Student: The target is the bacterial ribonuclease VapC: MITAVDTNVVLDLFLGESPFHAESRDKLVEAYDAGAIVICDIVYAELVPRFGDRAALDGALRELNAVVSPIDTGIAYEAGLRWTRYRRSGGTRERILPDFLIGAHAIASADRFLTRDRRFFASYFPDLTMA
The starting minibinder is: EKKSLKYIILSLRFYLKLNAIIRNLKRYLNESEEAAGLSEEEKKEIVAGVAKILDGVEAKYNAYLDREEEKEKQ

Co-folded model of the target and the binder:
Amino acid sequence: MITAVDTNVVLDLFLGESPFHAESRDKLVEAYDAGAIVICDIVYAELVPRFGDRAALDGALRELNAVVSPIDTGIAYEAGLRWTRYRRSGGTRERILPDFLIGAHAIASADRFLTRDRRFFASYFPDLTMA
Amino acid sequence: EKKSLKYIILSLRFYLKLNAIIRNLKRYLNESEEAAGLSEEEKKEIVAGVAKILDGVEAKYNAYLDREEEKEKQ
Repeated sequence: MITAVDTNVVLDLFLGESPFHAESRDKLVEAYDAGAIVICDIVYAELVPRFGDRAALDGALRELNAVVSPIDTGIAYEAGLRWTRYRRSGGTRERILPDFLIGAHAIASADRFLTRDRRFFASYFPDLTMA
Repeated sequence: EKKSLKYIILSLRFYLKLNAIIRNLKRYLNESEEAAGLSEEEKKEIVAGVAKILDGVEAKYNAYLDREEEKEKQ
């Protein structure tokens, strides 16, 4: 079982004041026990400001056996198609493209996706199995 | 942000080991000859009982970590 994980869930675990810490820890540990955890390059980049240095970030990911899996042009193209549908349907969020890249990566690279933003991903990635 | 990353990682490592105990118990109950006669309900009850004890163990370890982190702030 390969589980792709969104930035917010990783932060819930590693930032000590999240009200979602217990829930996200339980889901991450279940994913850890079920097999592999993957994150894409966008998620890795979004985590960087929240850790003191690269060793701290990489060490935290190692505790979860999390692997960084890259976004290729196939994934990027699929993300662009879904982003176009979002905009054509009246979507106005300016910084939403990273979420489309994360969702397209999850479809291509994992069996399921773990995020707290379940409604957005269910709406624009109905083919994505939610964890 | 109160809890430092060091203590979050220590807590996670401990939790992972406790969770492995539960996983190993579930596997034993589902695969062993000694447990073959137990119903699914009985197996769930055994796992729940052990999980409740381990919740207490985890709470004690986290209290210990909280005390150690407080000492480092002084």

Tutor: None of these binders has been made or tested, so every structure and binding effect here is a prediction.

Student: Does changing the binder's leucine 12 to alanine cost us any binding?

Tutor: Yes, a large loss is predicted. Leu12, on the binder's first helix, rests against the target's Leu13 and Phe14. With alanine, no reliable bound structure emerges. A lone methyl group probably leaves too much of this hydrophobic patch uncovered.

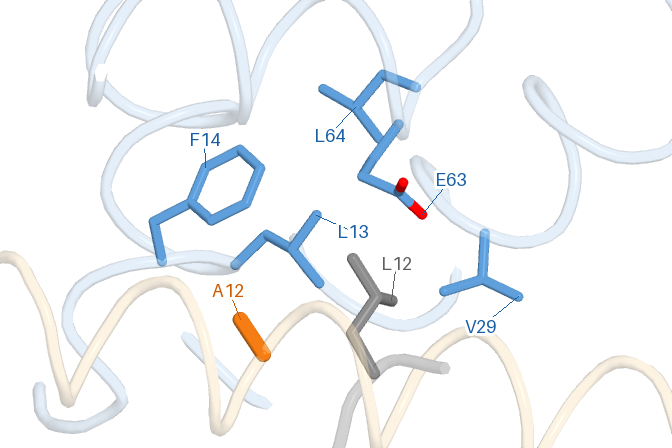
Leucine 12 to alanine near the target's Leu13, Phe14 and Val29, with the old side chain gray, the new one orange and target residues blue. Only one of the repeated predictions is pictured each time, with dashes for its possible hydrogen bonds; the text counts only contacts that most of the models share.

Student: Is the variant with arginine 13 to glutamate and glutamate 58 to aspartate the better binder?

Tutor: No, it is predicted to be worse. Arg13 forms a salt bridge with the target's Glu63, and Glu58, on the second helix, forms one with the target's Arg25. The variant's placement is uncertain. Setting one acid opposite another may cause repulsion, though the shorter side chain at 58 could also contribute.

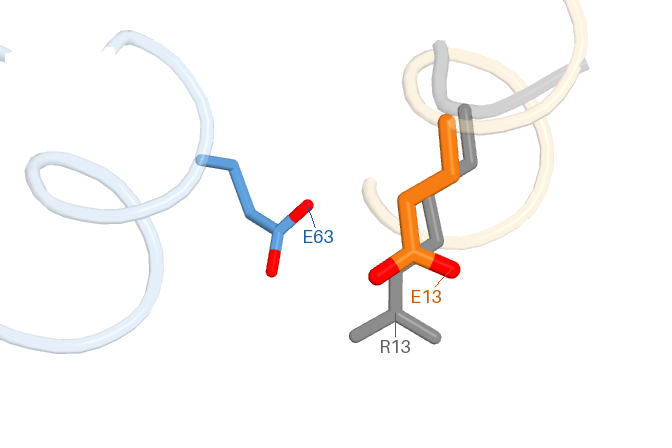
Arginine 13 to glutamate, with the target's Glu63.

Student: How does leucine 5 to valine alter the interaction?

Tutor: The modelled interaction is greatly diminished. Leu5 nestles against the target's Phe14 and Phe51, while the variant finds no convincing fit. Valine is also hydrophobic, but may be too short to reach both rings.

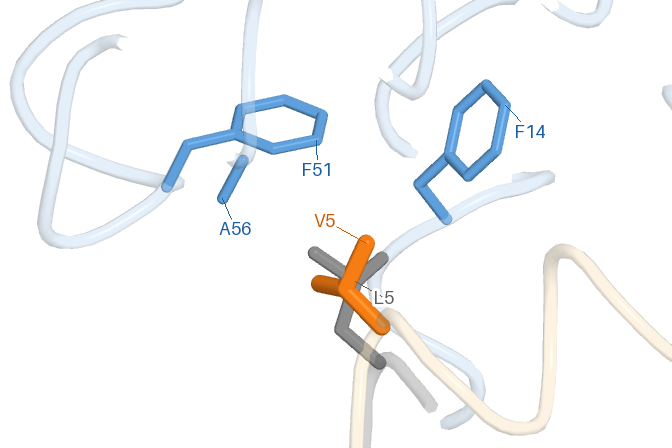
Leucine 5 to valine, with the target's Phe14, Phe51 and Ala56.

Student: Do glutamate 1 to arginine and tyrosine 15 to arginine cost us anything?

Tutor: Yes, predicted binding falls sharply. Glu1 only grazes the target's Glu17, but Tyr15 lies against the target's Arg25 and Val29 and hydrogen-bonds to its Asp26. The new arrangement is unresolved. Losing the ring seems the likelier cause, although the mutations come as a pair.

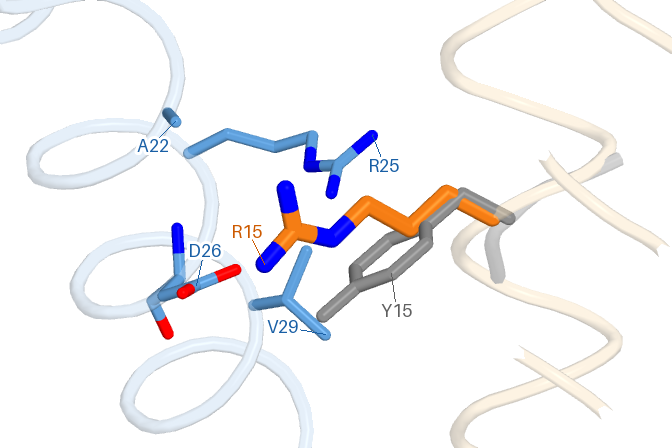
Tyrosine 15 to arginine, overlaid on the earlier design's pose, with the target's Arg25, Asp26 and Val29.

Student: Does tyrosine 15 to glutamine with arginine 23 to tyrosine make a better binder?

Tutor: No, the prediction is far worse, with no dependable complex. Glutamine can hydrogen-bond but lacks Tyr15's broad ring, and tyrosine cannot replace the salt bridge from Arg23 to the target's Asp33. Either loss could be responsible.

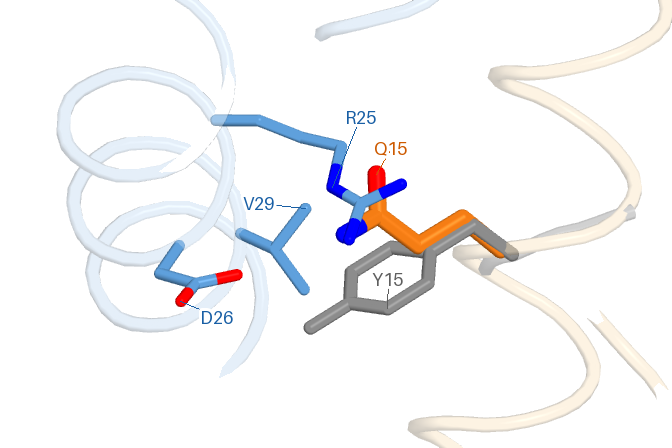
Tyrosine 15 to glutamine, superimposed on the earlier pose, with the target's Arg25, Asp26 and Val29.

Student: What do arginine 13 to tryptophan and leucine 16 to phenylalanine do to the interaction?

Tutor: They are predicted to weaken it greatly, leaving the binding geometry unclear. Tryptophan removes the charge facing the target's Glu63. Leu16 fits against the target's Val29 and Tyr32, where a rigid ring may be too bulky.

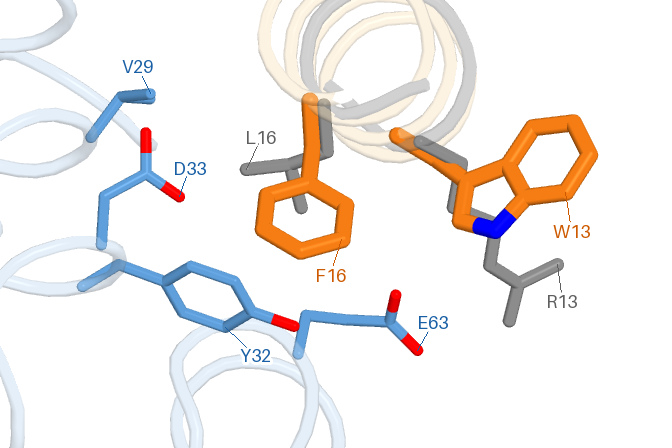
Arginine 13 to tryptophan and leucine 16 to phenylalanine, overlaid on the earlier pose, with the target's Val29, Tyr32 and Glu63.

Student: Is there a cost to isoleucine 8 to threonine?

Tutor: No, predicted binding holds about level. Ile8 touches the target's Phe14, and so does Thr8. Both branch close to the backbone, which may preserve the contact despite threonine's hydroxyl. Without a gain, Ile8 stays.

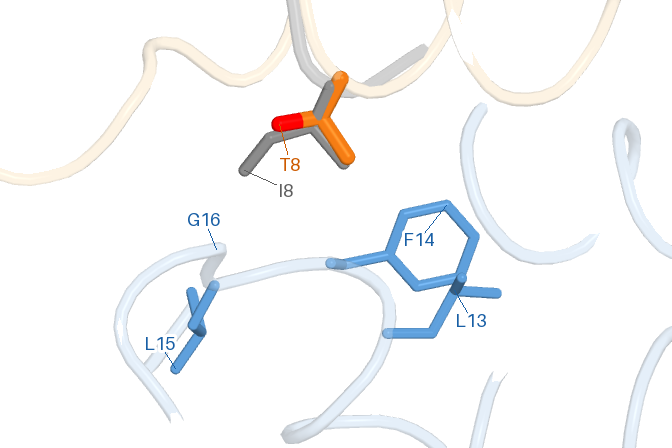
Isoleucine 8 to threonine, with the target's Leu13 and Phe14.

Student: Is tyrosine 15 to leucine with glutamate 58 to tyrosine an improvement?

Tutor: No, it is predicted to be much worse, and its position on the target is uncertain. Leucine keeps position 15 hydrophobic but cannot hydrogen-bond to the target's Asp26. Tyrosine at 58 gives up the salt bridge and may crowd the target's Arg25.

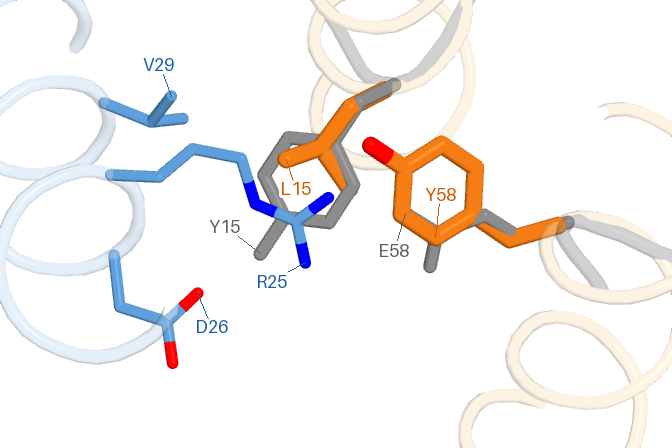
Tyrosine 15 to leucine and glutamate 58 to tyrosine, placed on the earlier pose, with the target's Arg25, Asp26 and Val29.

Student: How do arginine 13 to threonine and arginine 23 to aspartate affect the interaction?

Tutor: The computed interaction is far weaker, with no trustworthy bound structure. The arginines pair with the target's Glu63 and Asp33, respectively. Threonine is short and neutral, and aspartate brings a like charge toward Asp33, so the helix probably loses both attractions.

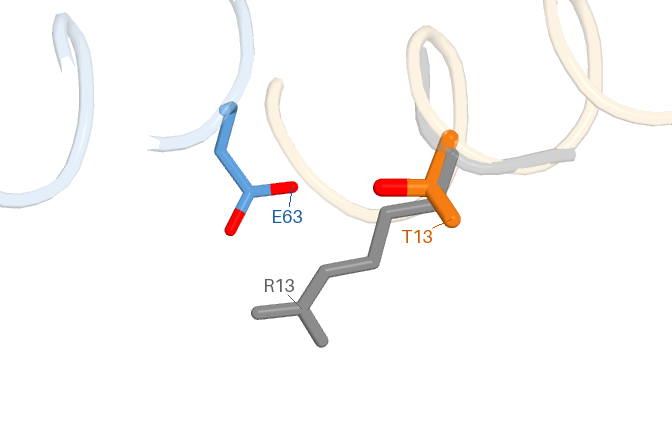
Arginine 13 to threonine, overlaid on the earlier pose, with the target's Glu63.

Student: Do we lose binding with tyrosine 15 to aspartate and glutamate 58 to aspartate?

Tutor: Yes, a great deal in the prediction, which gives no clear docking arrangement. Aspartate at 15 cannot cover the target's Val29 as the ring does, and may repel its Asp26. Asp58 keeps the charge but has less reach toward the target's Arg25.

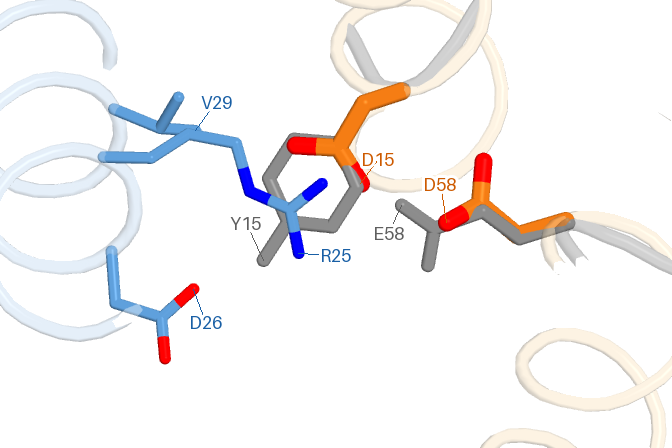
Tyrosine 15 and glutamate 58 each to aspartate, superimposed on the earlier pose, with the target's Arg25, Asp26 and Val29.

Student: Is the leucine 16 to isoleucine variant the better binder?

Tutor: Yes, it is predicted to be better, and becomes the best design so far. Ile16 meets the target's Val29 and Tyr32, just as Leu16 does, so the contacts alone don't explain the gain. The same hydrophobic volume, branched differently, may fit more snugly.

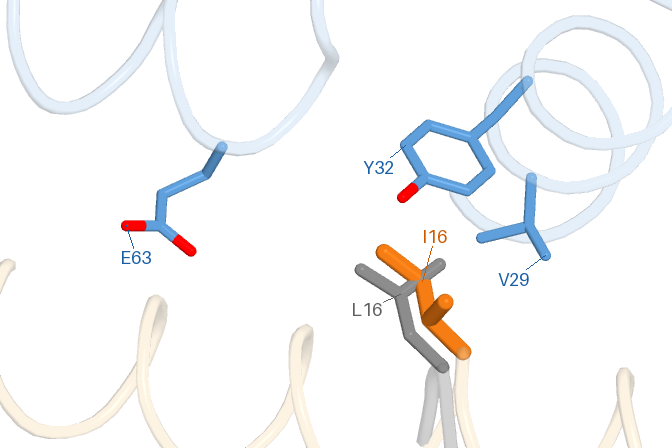
Leucine 16 to isoleucine, with the target's Val29 and Tyr32.

Student: On that design, how does leucine 5 to methionine change the interaction?

Tutor: It is predicted to diminish it severely. Leu5 here touches the target's Phe14, Phe51 and Ala56, whereas the methionine variant has no reliable placement. Since both shorter valine and longer, more flexible methionine fare badly, this spot seems to select for shape.

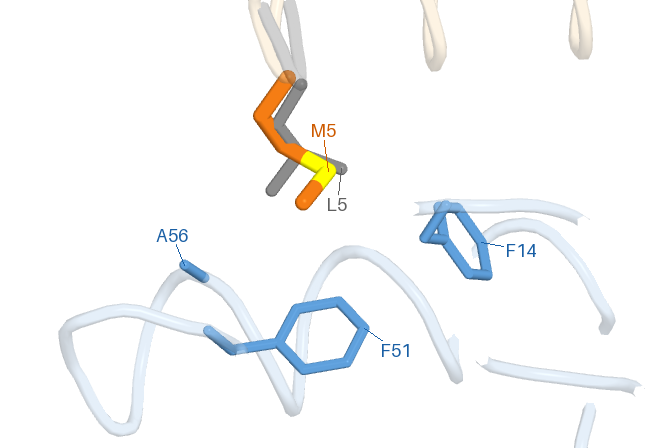
Leucine 5 to methionine, with the target's Phe14, Phe51 and Ala56.

Student: Do glutamate 1 to glutamine and asparagine 19 to lysine cost us anything?

Tutor: No, predicted binding improves, and both carry forward into the best design so far. Glu1 has no lasting contact in the preceding design, while Gln1 brushes the target's Gly16. Lys19 touches the target's Val29, as Asn19 does. Both mutations make the binder more positive, which may suit nearby target acids such as Glu17 and Asp33, but neither can take sole credit.

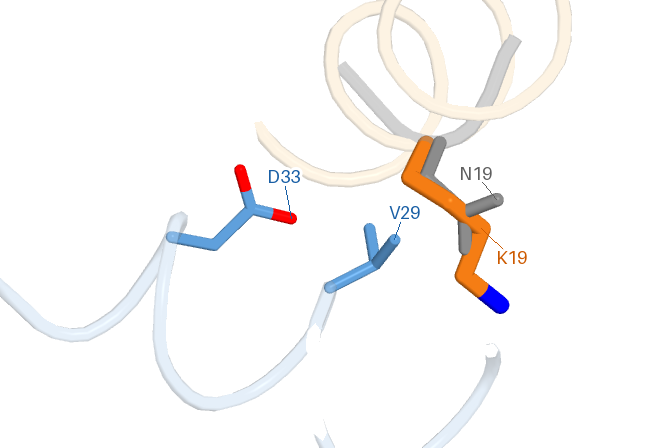
Asparagine 19 to lysine, with the target's Val29 and Asp33.

Student: Does adding lysine 3 to arginine and glutamate 58 to alanine give a better binder?

Tutor: Yes, the prediction is better, making this the best design so far. Neither residue at 3 holds a steady contact, and Ala58 gives up the salt bridge to the target's Arg25. Tyr15 now hydrogen-bonds to that arginine and leaves the target's Asp26 and Val29. Ile8 gains the target's Leu13 and Leu12 gains its Leu64, while Arg13 keeps its salt bridge to Glu63 but no longer lies against it. Removing Glu58 may let the first helix settle differently, though Arg3 could contribute.

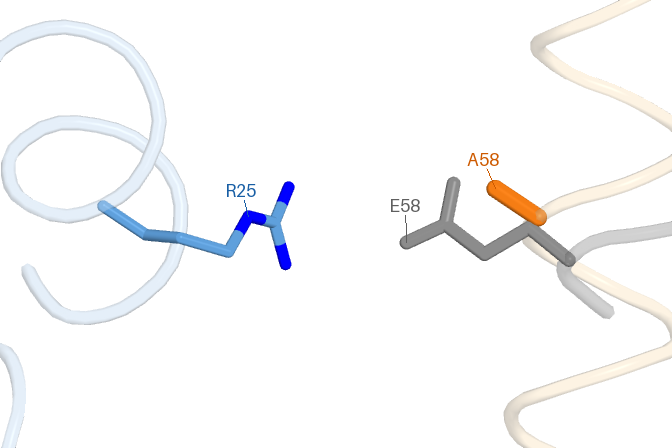
Glutamate 58 to alanine, with the target's Arg25.

Student: How do leucine 12 to tyrosine and lysine 19 to glutamate alter the interaction?

Tutor: The modelled interaction is much diminished, with no credible complex. Leu12 now sits among the target's Leu13, Phe14, Glu63 and Leu64, where tyrosine may not fit. Lys19 lies along the target's Val29, Glu30 and Asp33, whose acids would probably repel glutamate.

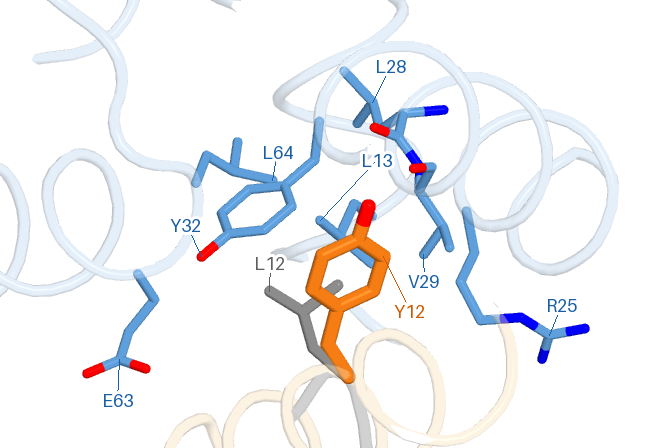
Leucine 12 to tyrosine, overlaid on the earlier pose, with the target's Leu13, Glu63 and Leu64.

Student: Is any binding lost with leucine 5 to isoleucine and leucine 12 to arginine?

Tutor: Yes, a heavy loss is predicted, and the binder's placement is unresolved. Arginine brings a charge into Leu12's largely hydrophobic site, which is likely to be costly. Isoleucine also changes the shape presented to the target's Phe14 and Phe51, but its own effect cannot be separated.

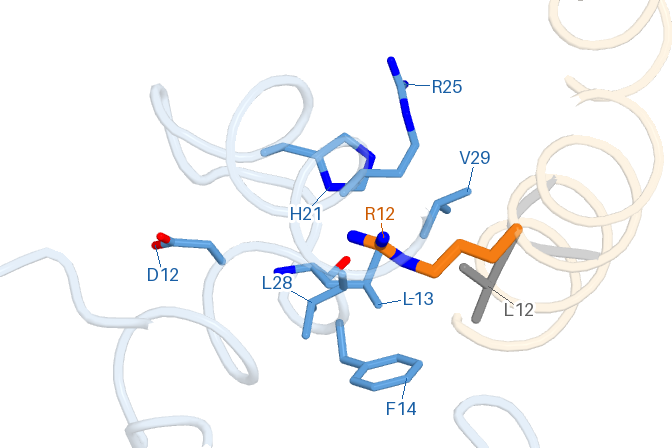
Leucine 12 to arginine, superimposed on the earlier pose, with the target's Leu13, Phe14 and Arg25.

Student: Is the variant with isoleucine 16 to threonine and lysine 19 to tyrosine better?

Tutor: No, it is predicted to be far worse and lacks a dependable bound structure. Threonine offers less hydrophobic surface to the target's Val29 and Tyr32. Tyrosine replaces a flexible, positive side chain beside the target's Glu30 and Asp33 with a neutral ring. Both could hurt.

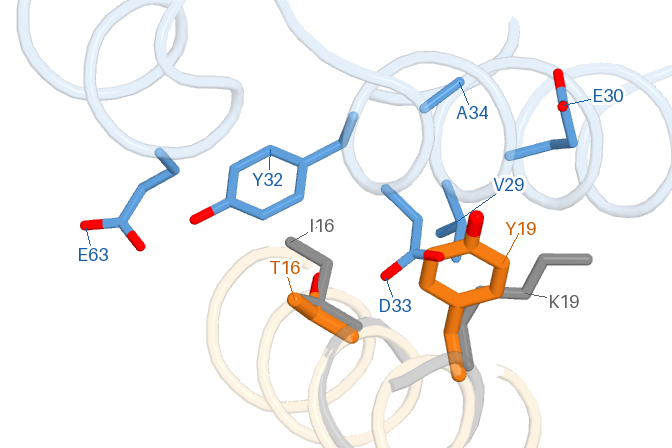
Lysine 19 to tyrosine and isoleucine 16 to threonine, placed on the earlier pose, with the target's Val29, Glu30, Tyr32 and Asp33.

Student: What happens to the interaction with lysine 2 to isoleucine and arginine 13 to lysine?

Tutor: It weakens in the prediction. Ile2 keeps Lys2's contact with the target's Glu17 but loses the complementary charge. Lys13 only skims the target's Glu63, and the salt bridge is gone. Arginine's reach and forked tip may matter as well as its charge, though position 2 could share the blame.

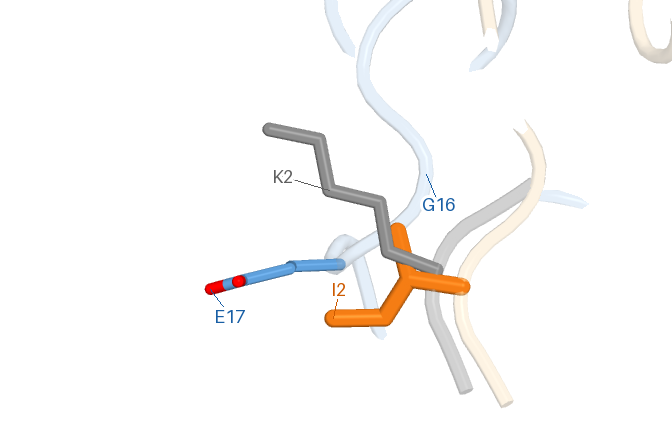
Lysine 2 to isoleucine, with the target's Gly16 and Glu17.

Student: Do arginine 13 to glycine and alanine 20 to serine cost us binding?

Tutor: Yes, predicted binding drops steeply, with no clear fit to the target. Glycine removes the salt bridge to the target's Glu63, while Ala20 has only a glancing contact with its Asp33. Both replacements also favor a helix less, so the binding helix itself may loosen.

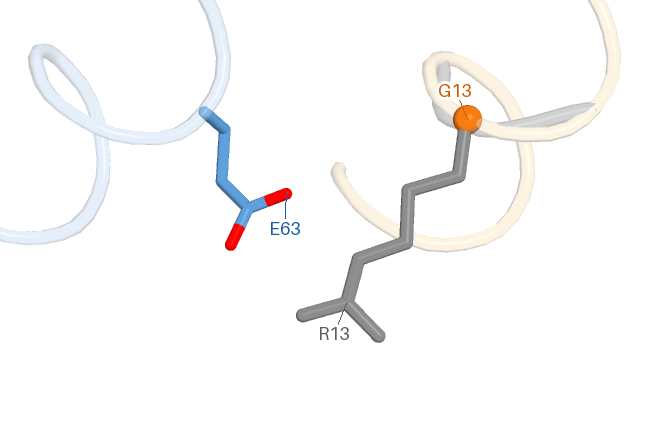
Arginine 13 to glycine, overlaid on the earlier pose, with the target's Glu63.

Student: Which design comes out best overall?

Tutor: The one combining glutamate 1 to glutamine, lysine 3 to arginine, leucine 16 to isoleucine, asparagine 19 to lysine and glutamate 58 to alanine. It is predicted to bind far better than the starting design, with a confidently modelled interface.

Its sequence is: QKRSLKYIILSLRFYIKLKAIIRNLKRYLNESEEAAGLSEEEKKEIVAGVAKILDGVAAKYNAYLDREEEKEKQ

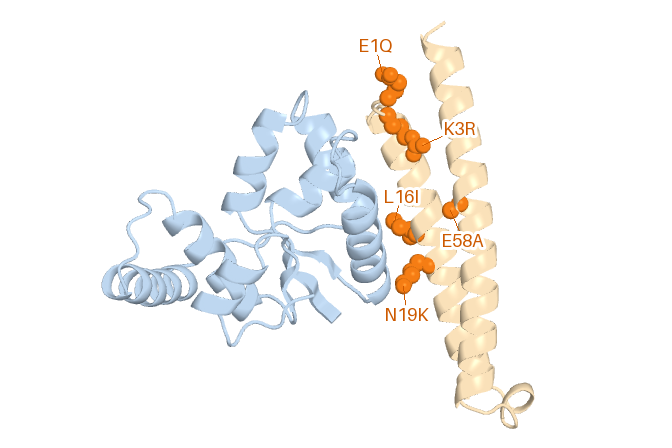
The whole final complex, with the target pale blue, the binder pale orange and side chains that differ from the start as orange spheres.

Student: So what does this target want from a binder?

Tutor: The predictions favor one helix with a closely fitted hydrophobic face. They want leucine at 5 against the target's Phe14 and Phe51, leucine at 12 against its Leu13, Phe14 and Leu64, and isoleucine at 16 against its Val29 and Tyr32. Ile8 and Ile9 extend that face, and position 8 tolerates threonine. Tyr15 offers a ring and a hydrogen bond to the target's Arg25, whereas the salt bridge from position 58 appears dispensable.

Around that face, they favor positive side chains toward the target's acids: Lys2 by Glu17, Arg13 by Glu63, Lys19 by Glu30 and Asp33, and Arg23 by Asp33. Support for these and for Tyr15 is less direct, since it comes from paired mutations.

They argue against shrinking or reshaping Leu5, shrinking Leu12, putting bulky rings or polar groups at 12 or 16, replacing Tyr15 or Arg13, and placing acids opposite the target's own.